The target is a bacterial ABM domain-containing protein. The site combines its N-terminal stretch with a helical region and the loop that follows it, and the binder is an antibody Fv.

Target sequence: MLSIRPLDPVVPIHQQLQCSESPVVLVNLFTVDQDDIPDLLRAWELDANWMKLRAGYISTQLHQAIGGSSMFLNYAVWESVERFREAFSHPDFANALGRYPSSALAMPHLFTKVAVPNICTV

Starting design: VH: QVQLVQSGAEVKKPGASVKVSCKASGYSFDFYRLNWMRQAPGQGLEWMGWIVPLIGIPKYADKFQGRVTFTLDTSISTAYMELSRLRSDDTAVYYCARNVNRVTIIGYWGQGTLVTVSS VL: DVVMTQSPLSLPVTLGQPASISCRSSQSLLESHGNTLRHWYLQKPGQSPQLLIYKISNRASGVPDRFSGSGSGTDFTLKISRVEAEDVGVYYCMQNLLGILTFGQGTKLEIK

Here is the predicted structure of the unmutated complex.
């Protein structure tokens, strides 16, 4: 069973879900016990296969932390907060939470691009 | 101190609905899943489902699917359980309970709410 | 559907004597997948349930060391090495399988 906590407890993701941003980036940080990594990856694969069929899904990339850390970073792109909210509130998502190992914790947060002169563009 | 304080006892007629509240304090409401259980007089504990406050996603036990609704008011750190089309065998003490940390263990219980369904 | 079966359902015990309560899941479930958890709760008279043992053998905070848990496969057991008067109540086993929680029927422990 996946536990979920806010990455930013001052402005938690449920407040962000009320915004109207397009496109939007989901950053989801996972922590998990080392021995449970294979179960995390299996659960995440099933979750991602379902998510990629949702309206407004653009892309996802799972990253593993280096140096023997058992953390993972999911970087996903969605067309809008509204599309992400619709997928996230689907009844089948509750079933996906049950497939994760009990040591697994997710900390999701939503972002948009920022332009910084001479560094990056929107 | 983690506390879960539930609404007071209720008496209902068959066919009515009941809404039990569970107000949380002493922790960040968004951090932990809440479970709902019930216990009929002289009977054992029965799990009704859970809700994830951070995202508002409920899971209902199959027995209650279609009759129970879990909702939240995060602005006041309160969860609600509504049970519809009440029958006399829905007479029970209803509990809300919080999981400890990220492990799926129920560790903090509300005081219980007696719901009596009688003609 | 998973069924959790407790034995015995009624347990009269003399003070200072050991007690044992067993629980069996209708399905062969192992924690090695991280998706199955097994716990014990005590409900004292007039109180809400309280956690005693989590993940088969771990004592919850404040639980005396006379309580112990063990188990493998579909079977797990709660033991009390020396029963005290404060141990009176109903003991429940509970299993979390893939986010679905199932309680046993309860074992009422009484002093003879």
């Amino acid at each position: 069973m996946l536990s979920i906590r806010p990455l930013d407890p001052v402005v938690p993701i449920h407040q962000q879900l009320q915004c109207s941003e397009s496109p939007v980036v989901l950053v989801n940080l996972f922590t998990v016990d080392q021995d449970d990594i294979p179960d995390l990856l299996r659960a995440w694969e099933l979750d991602a296969n379902w998510m990629k069929l949702r309206a407004g899904y653009i892309s996802t990339q799972l990253h593993q932390a280096i140096g023997g850390s058992s953390m993972f970073l999911n970087y996903a792109v969605w067309e809008s907060v509204e599309r992400f909210r619709e997928a996230f509130s689907h009844p089948d998502f509750a079933n996906a939470l049950g497939r994760y190992p009990s040591s697994a914790l997710a900390m999701p947060h939503l972002f948009t691009k920022v332009a910084v002169p001479n560094i990056c563009t929107v | 101190q983690v506390q879960l304080v539930q609404s007071g006892a209720e008496v209902k007629k068959p066919g009515a609905s009941v809404k039990v509240s569970c107000k949380a304090s002493g922790y960040s409401f968004d951090f932990y899943r809440l479970n709902w259980m019930r216990q009929a007089p002289g009977q054992g504990l029965e799990w009704m489902g859970w809700i994830v406050p951070l995202i508002g996603i409920p899971k209902y036990a199959d027995k209650f699917q279609g009759r129970v609704t879990f909702t939240l008011d995060t602005s006041i750190s309160t969860a609600y359980m509504e049970l519809s089309r009440l029958r006399s065998d829905d007479t029970a003490v209803y509990y809300c309970a919080r999981n400890v940390n990220r492990v799926t263990i129920i560790g903090y219980w509300g005081q219980g709410t007696l719901v009596t369904v009688s003609s | 559907d998973v069924v959790m079966t407790q034995s015995p359902l009624s347990l009269p015990v003399t003070l200072g004597q050991p007690a044992s309560i067993s629980c069996r899941s209708s399905q062969s479930l192992l924690e090695s997948h991280g998706n199955t958890l097994r716990h014990w709760y005590l409900q004292k008279p007039g109180q809400s349930p309280q956690l005693l043992i989590y993940k088969i053998s771990n004592r919850a905070s404040g639980v005396p060391d006379r309580f112990s848990g063990s188990g493998s496969g579909t079977d797990f057991t709660l033991k009390i090495s020396r029963v005290e008067a404060e141990d009176v109540g109903v003991y429940y086993c509970m299993q979390n399988l893939l986010g679905i929680l199932t309680f046993g029927q309860g074992t009422k422990l009484e002093i003879k």

Every structure and outcome here reflects how a prediction model sees the interface, and none was measured at the bench. Numbering runs sequentially along each chain rather than by an antibody scheme. Each design is built on and compared with the incumbent, the best so far, and its substitutions are kept only if it takes over.

Design 1 combines VH R33->A in CDR-H1 with VH I55->F in CDR-H2. The arginine lies against target M1, and the isoleucine against target F88 and F93. The predicted effect is negative. The model cannot place the Fv reliably, and either substitution could be responsible.

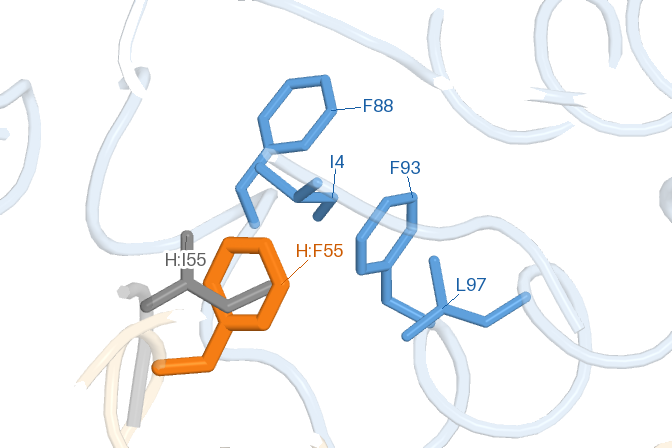
VH I55->F beside target I4, F88, F93 and L97, with the old side chain gray, the new one orange and target residues blue. Each close-up shows one of several predicted models, with close polar atoms joined by dashes; the description keeps to bonds found in a majority of the models.

Design 2 makes VH K59->L in CDR-H2, where the lysine hydrogen-bonds to target N95. It underperforms in silico and has no dependable pose. A leucine side chain cannot donate that bond, which is the likely cost.

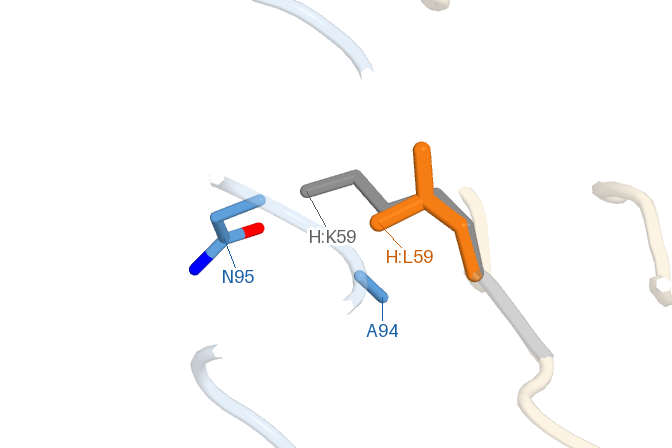
VH K59->L, overlaid on the earlier pose, with target A94 and N95.

In design 3, VH W50->I replaces a CDR-H2 tryptophan that rests on target M1, A94 and L97. The modelled interface deteriorates, and the docking becomes uncertain. The broad indole spans the target's N-terminus and a helix, a gap that isoleucine is probably too small to bridge.

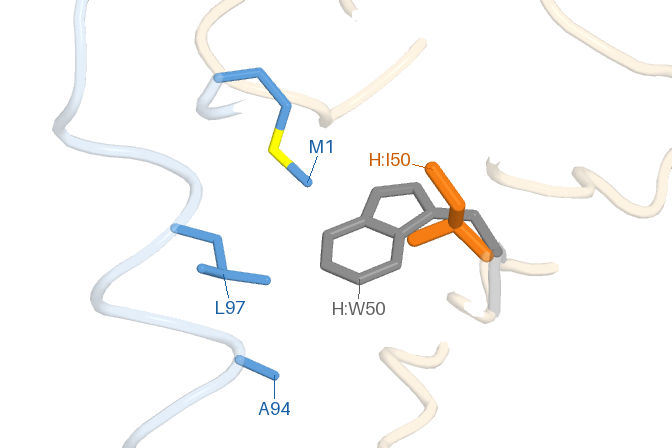
VH W50->I, overlaid on the earlier pose, with target M1, A94 and L97.

Design 4 is VH R102->S in CDR-H3. This arginine forms a salt bridge with target D33, hydrogen-bonds to target T31, makes a backbone hydrogen bond with target S3 and leans on target L105. The variant is a poorer predicted binder, with no settled placement. Serine presumably lacks both the reach and the charge for this job.

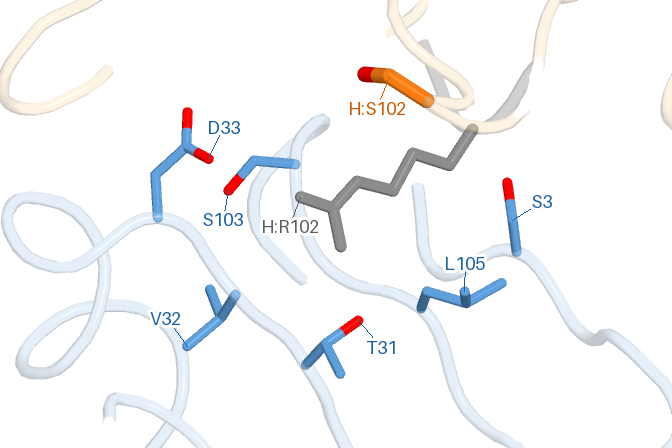
VH R102->S with target S3, T31, V32, D33, S103 and L105.

Design 5 introduces VH L54->N in CDR-H2, where leucine nestles among target I4, R5, P6 and I13. It is predicted to bind more weakly. No trustworthy pose emerges, but a polar amide would plausibly be costly to bury in this largely nonpolar patch.

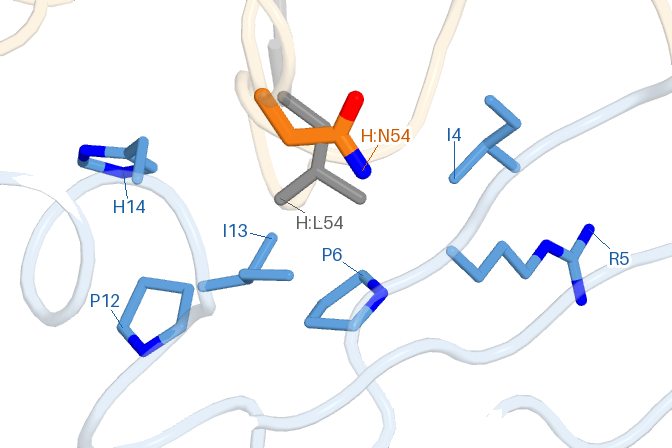
VH L54->N, overlaid on the earlier pose, with target I4, R5, P6, P12, I13 and H14.

Design 6, VH W50->L, returns to the tryptophan covering target M1, A94 and L97. The predicted effect is negative, and the pose is unresolved. With leucine and isoleucine both falling short, hydrophobicity alone seems insufficient here.

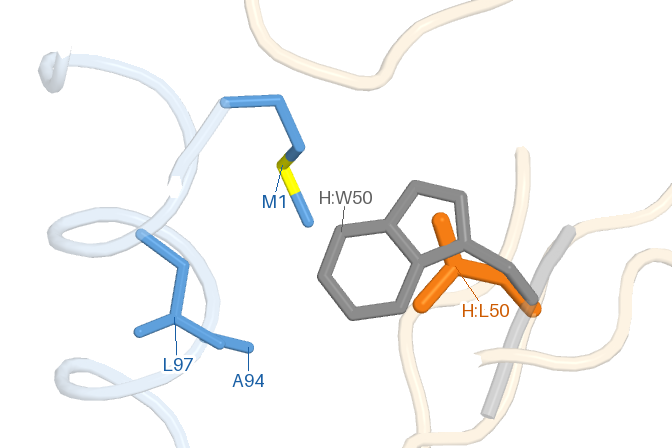
VH W50->L, overlaid on the earlier pose, with target M1, A94 and L97.

Design 7 pairs VH L54->I with VH N101->Y in CDR-H3. The leucine contacts target I4, R5, P6 and I13, while the asparagine hydrogen-bonds to target R5. The pair underperforms in silico and cannot be docked with confidence. Branching nearer the backbone may spoil the leucine's fit, or tyrosine may crowd target R5, but the effects cannot be separated.

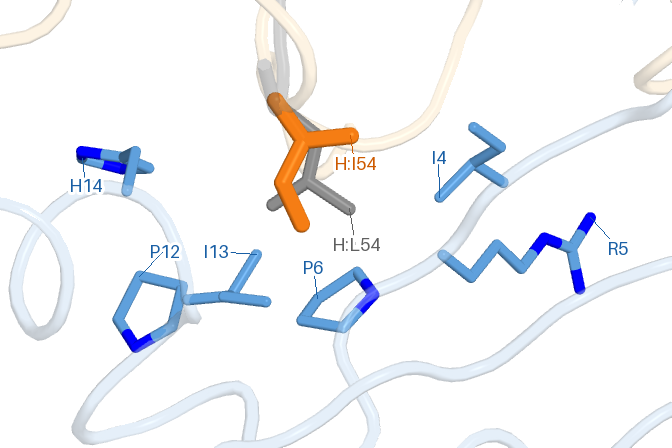
VH L54->I, overlaid on the earlier pose, with target I4, R5, P6, P12, I13 and H14.

Design 8 carries VL S32->V in CDR-L1 and VL L98->F in CDR-L3. The serine grazes target D39, and the leucine sits against target G98. The modelled interface deteriorates, leaving no clear binding mode. Both replacements are larger, so crowding at either position is conceivable.

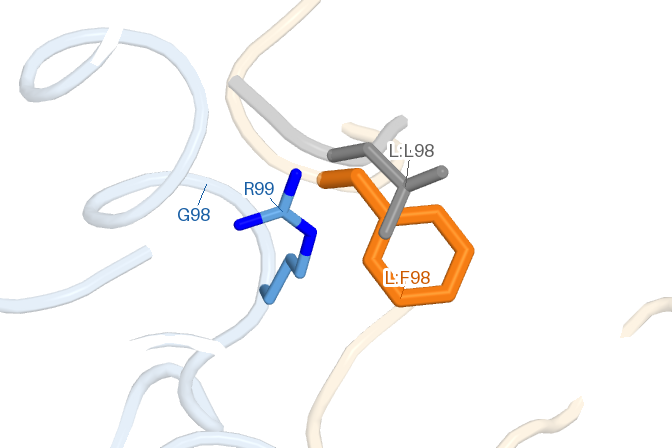
VL L98->F with target G98 and R99.

Design 9 changes CDR-H1 through VH D30->T and VH Y32->S. The aspartate hydrogen-bonds to target H14, and the tyrosine brushes target R5. This Fv is predicted to bind more weakly, and its placement is doubtful. Losing the carboxylate, the aromatic ring or both could account for that.

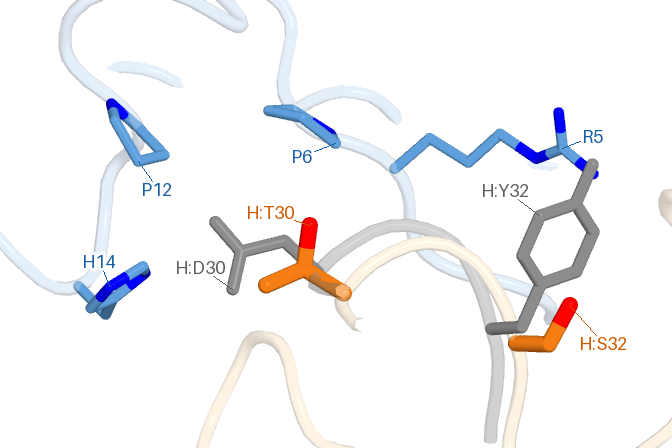
VH D30->T and VH Y32->S with target R5, P6, P12 and H14.

Design 10 joins VH W50->F, over target M1, A94 and L97, with VH R102->H, beside target S3, T31, D33 and L105. The result is a poorer predicted binder without a firm pose. Although neither substitution is isolated, this fits the idea that both positions need their full-sized side chains.

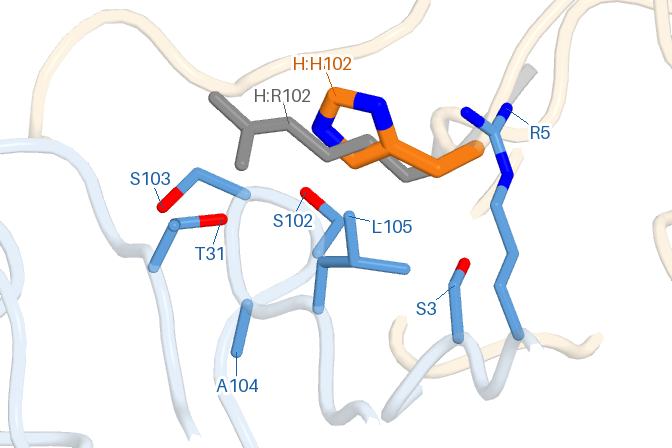
VH R102->H with target S3, R5, T31, S102, S103, A104 and L105.

Design 11 makes VH V103->H in CDR-H3, where valine only skims target S3 and S102. The modelled interface improves, and this becomes the incumbent. The histidine settles against target S103, and VH R102 gains a hydrogen bond to that residue's backbone. VL H33 also now contacts target D35 and bonds to its backbone. A larger, polar ring probably suits this serine-rich loop better than valine does.

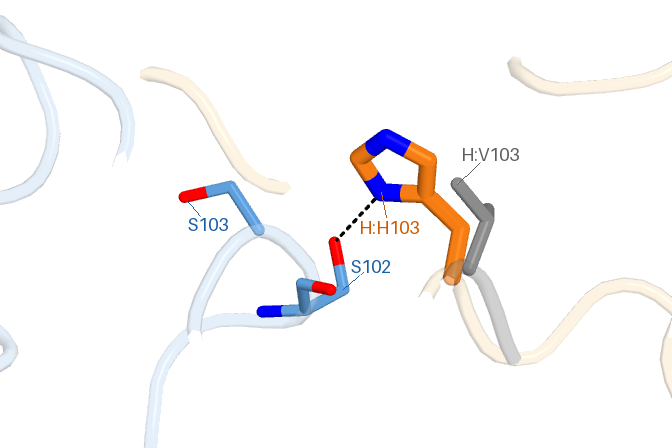
VH V103->H with target S102 and S103.

In design 12, VL G99->L replaces a CDR-L3 glycine in marginal contact with target M1 and G98. The predicted effect is strongly negative, with no reliable complex to inspect. There may be no room for a side chain, or the loop may need backbone angles that only glycine adopts easily.

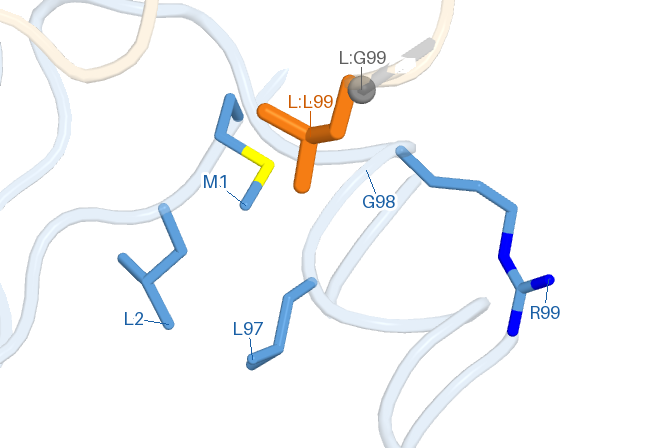
VL G99->L, overlaid on the earlier pose, with target M1, L2, L97, G98 and R99.

Design 13 is VL N96->E in CDR-L3, at an asparagine that just reaches target M1. It outperforms the incumbent in silico and replaces it. The contacts do not explain why: glutamate touches target M1 just as lightly, and VH R102 loses its bond to the backbone of target S103. Attraction to the positively charged amino terminus on target M1 is one possibility.

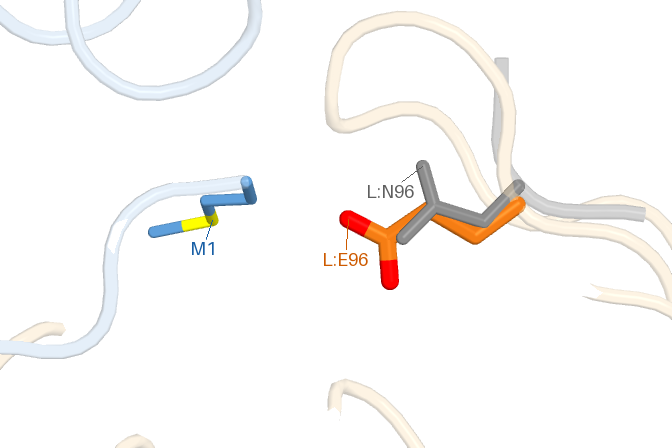
VL N96->E with target M1.

Design 14 introduces VH N99->E in CDR-H3, where asparagine has no consistent contact with the target. It is a far better predicted binder and is carried forward. The glutamate itself only grazes target M1, but its neighbours rearrange. VH R33 gains a hydrogen bond to the backbone of target L2, and VH R102 rests on target S103 and bonds to its backbone again. Meanwhile VH R102 gives up its backbone bond with target S3, and VH T104 leaves target M1. The added negative charge may favor the target's amino terminus or help orient VH R33, so the benefit could be largely indirect.

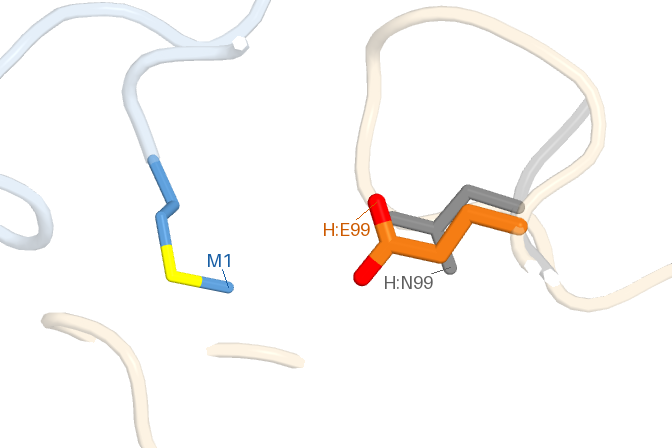
VH N99->E with target M1.

Design 15 combines VH R33->A with VH P53->N in CDR-H2. The arginine now holds target M1 and the backbone of target L2, while the proline lightly touches target H14. The modelled interface deteriorates. Neither new residue keeps a steady contact, VH I55 and the framework residue VH T74 leave target F93 and H14 respectively, and VH L54 loses target P108. A new salt bridge from VH E99 to target R5 does not compensate, nor do contacts of VH I55 with target I4 and VH H103 with target M1. Losing the arginine's grip or the proline's rigidity may have shifted the loops.

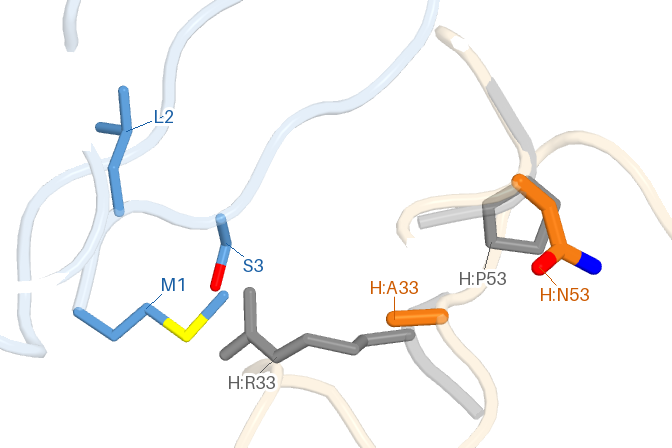
VH R33->A and VH P53->N with target M1, L2 and S3.

Design 16 makes VH D30->V and VH I55->D. The original aspartate lies against target P12 and bonds to target H14, and the isoleucine meets target F88 and F93. The variant is predicted to bind far more weakly and has no convincing pose. Burying a charge against aromatic rings is a likely penalty, though the lost hydrogen bond could contribute too.

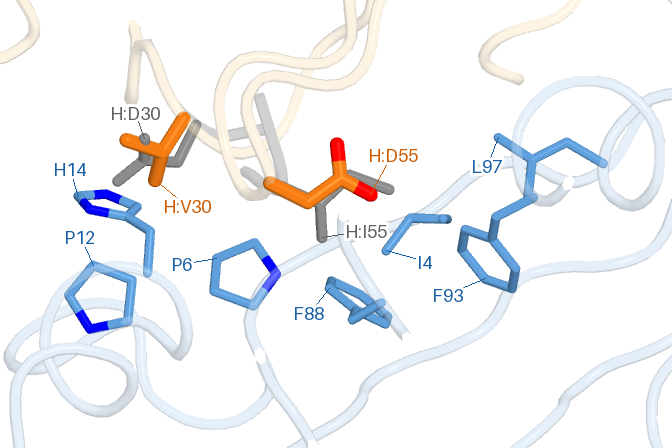
VH I55->D and VH D30->V, overlaid on the earlier pose, with target I4, P6, P12, H14, F88, F93 and L97.

Design 17 pairs VH N101->D with VL H33->K in CDR-L1. The asparagine hydrogen-bonds to target R5, and the histidine rests on target D35. The predicted effect is positive, and both substitutions are kept. The aspartate makes a salt bridge and a backbone hydrogen bond with target R5, whereas the lysine finds no lasting partner. VH H103 gains a bond to the backbone of target S102. VL E31 loses its bonds to that serine but also sheds a close, like-charged approach to target D36. Better charge pairing is a plausible explanation, although neither substitution is tested alone.

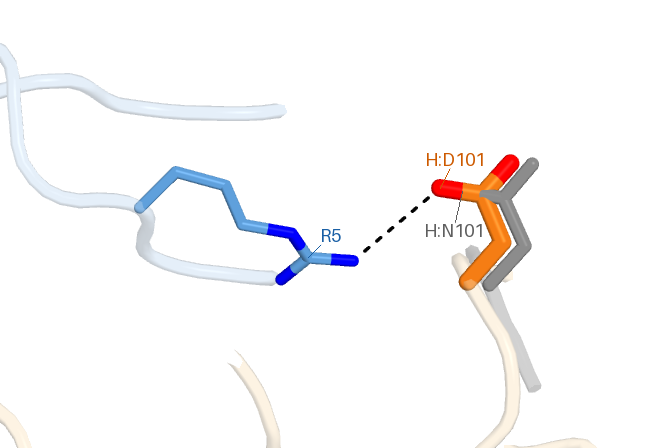
VH N101->D with target R5.

Design 17 is the best of the series and a far better predicted binder than the start. It carries VH N99->E, VH N101->D, VH V103->H, VL H33->K and VL N96->E. Its interface is modelled with confidence, and VL E96 now lies against target M1 and hydrogen-bonds to its backbone.

Final design: VH: QVQLVQSGAEVKKPGASVKVSCKASGYSFDFYRLNWMRQAPGQGLEWMGWIVPLIGIPKYADKFQGRVTFTLDTSISTAYMELSRLRSDDTAVYYCAREVDRHTIIGYWGQGTLVTVSS VL: DVVMTQSPLSLPVTLGQPASISCRSSQSLLESKGNTLRHWYLQKPGQSPQLLIYKISNRASGVPDRFSGSGSGTDFTLKISRVEAEDVGVYYCMQELLGILTFGQGTKLEIK

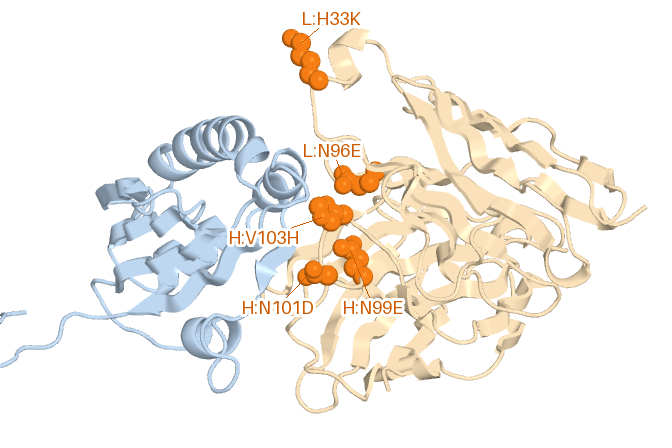
The whole final complex, with the target pale blue, the binder pale orange and side chains that differ from the start as orange spheres.

Against this target, the predictions favor a hydrophobic CDR-H2: tryptophan at VH 50 across target M1, A94 and L97, leucine at VH 54 against target I4, P6 and I13, and isoleucine at VH 55 against target F88 and F93. Around the target's N-terminus they favor glutamates at VH 99 and VL 96, alongside VH R33. The target's S102 and S103 are best met by histidine at VH 103, with arginine retained at VH 102. The preferred polar partners are lysine at VH 59 for target N95 and, on the evidence of paired substitutions only, aspartates at VH 101 for target R5 and VH 30 for target H14. The predictions argue against shrinking VH W50 or VH R102, putting polar groups at VH 54 or probably VH 55, making VH 59 nonpolar, and adding bulk at VL G99.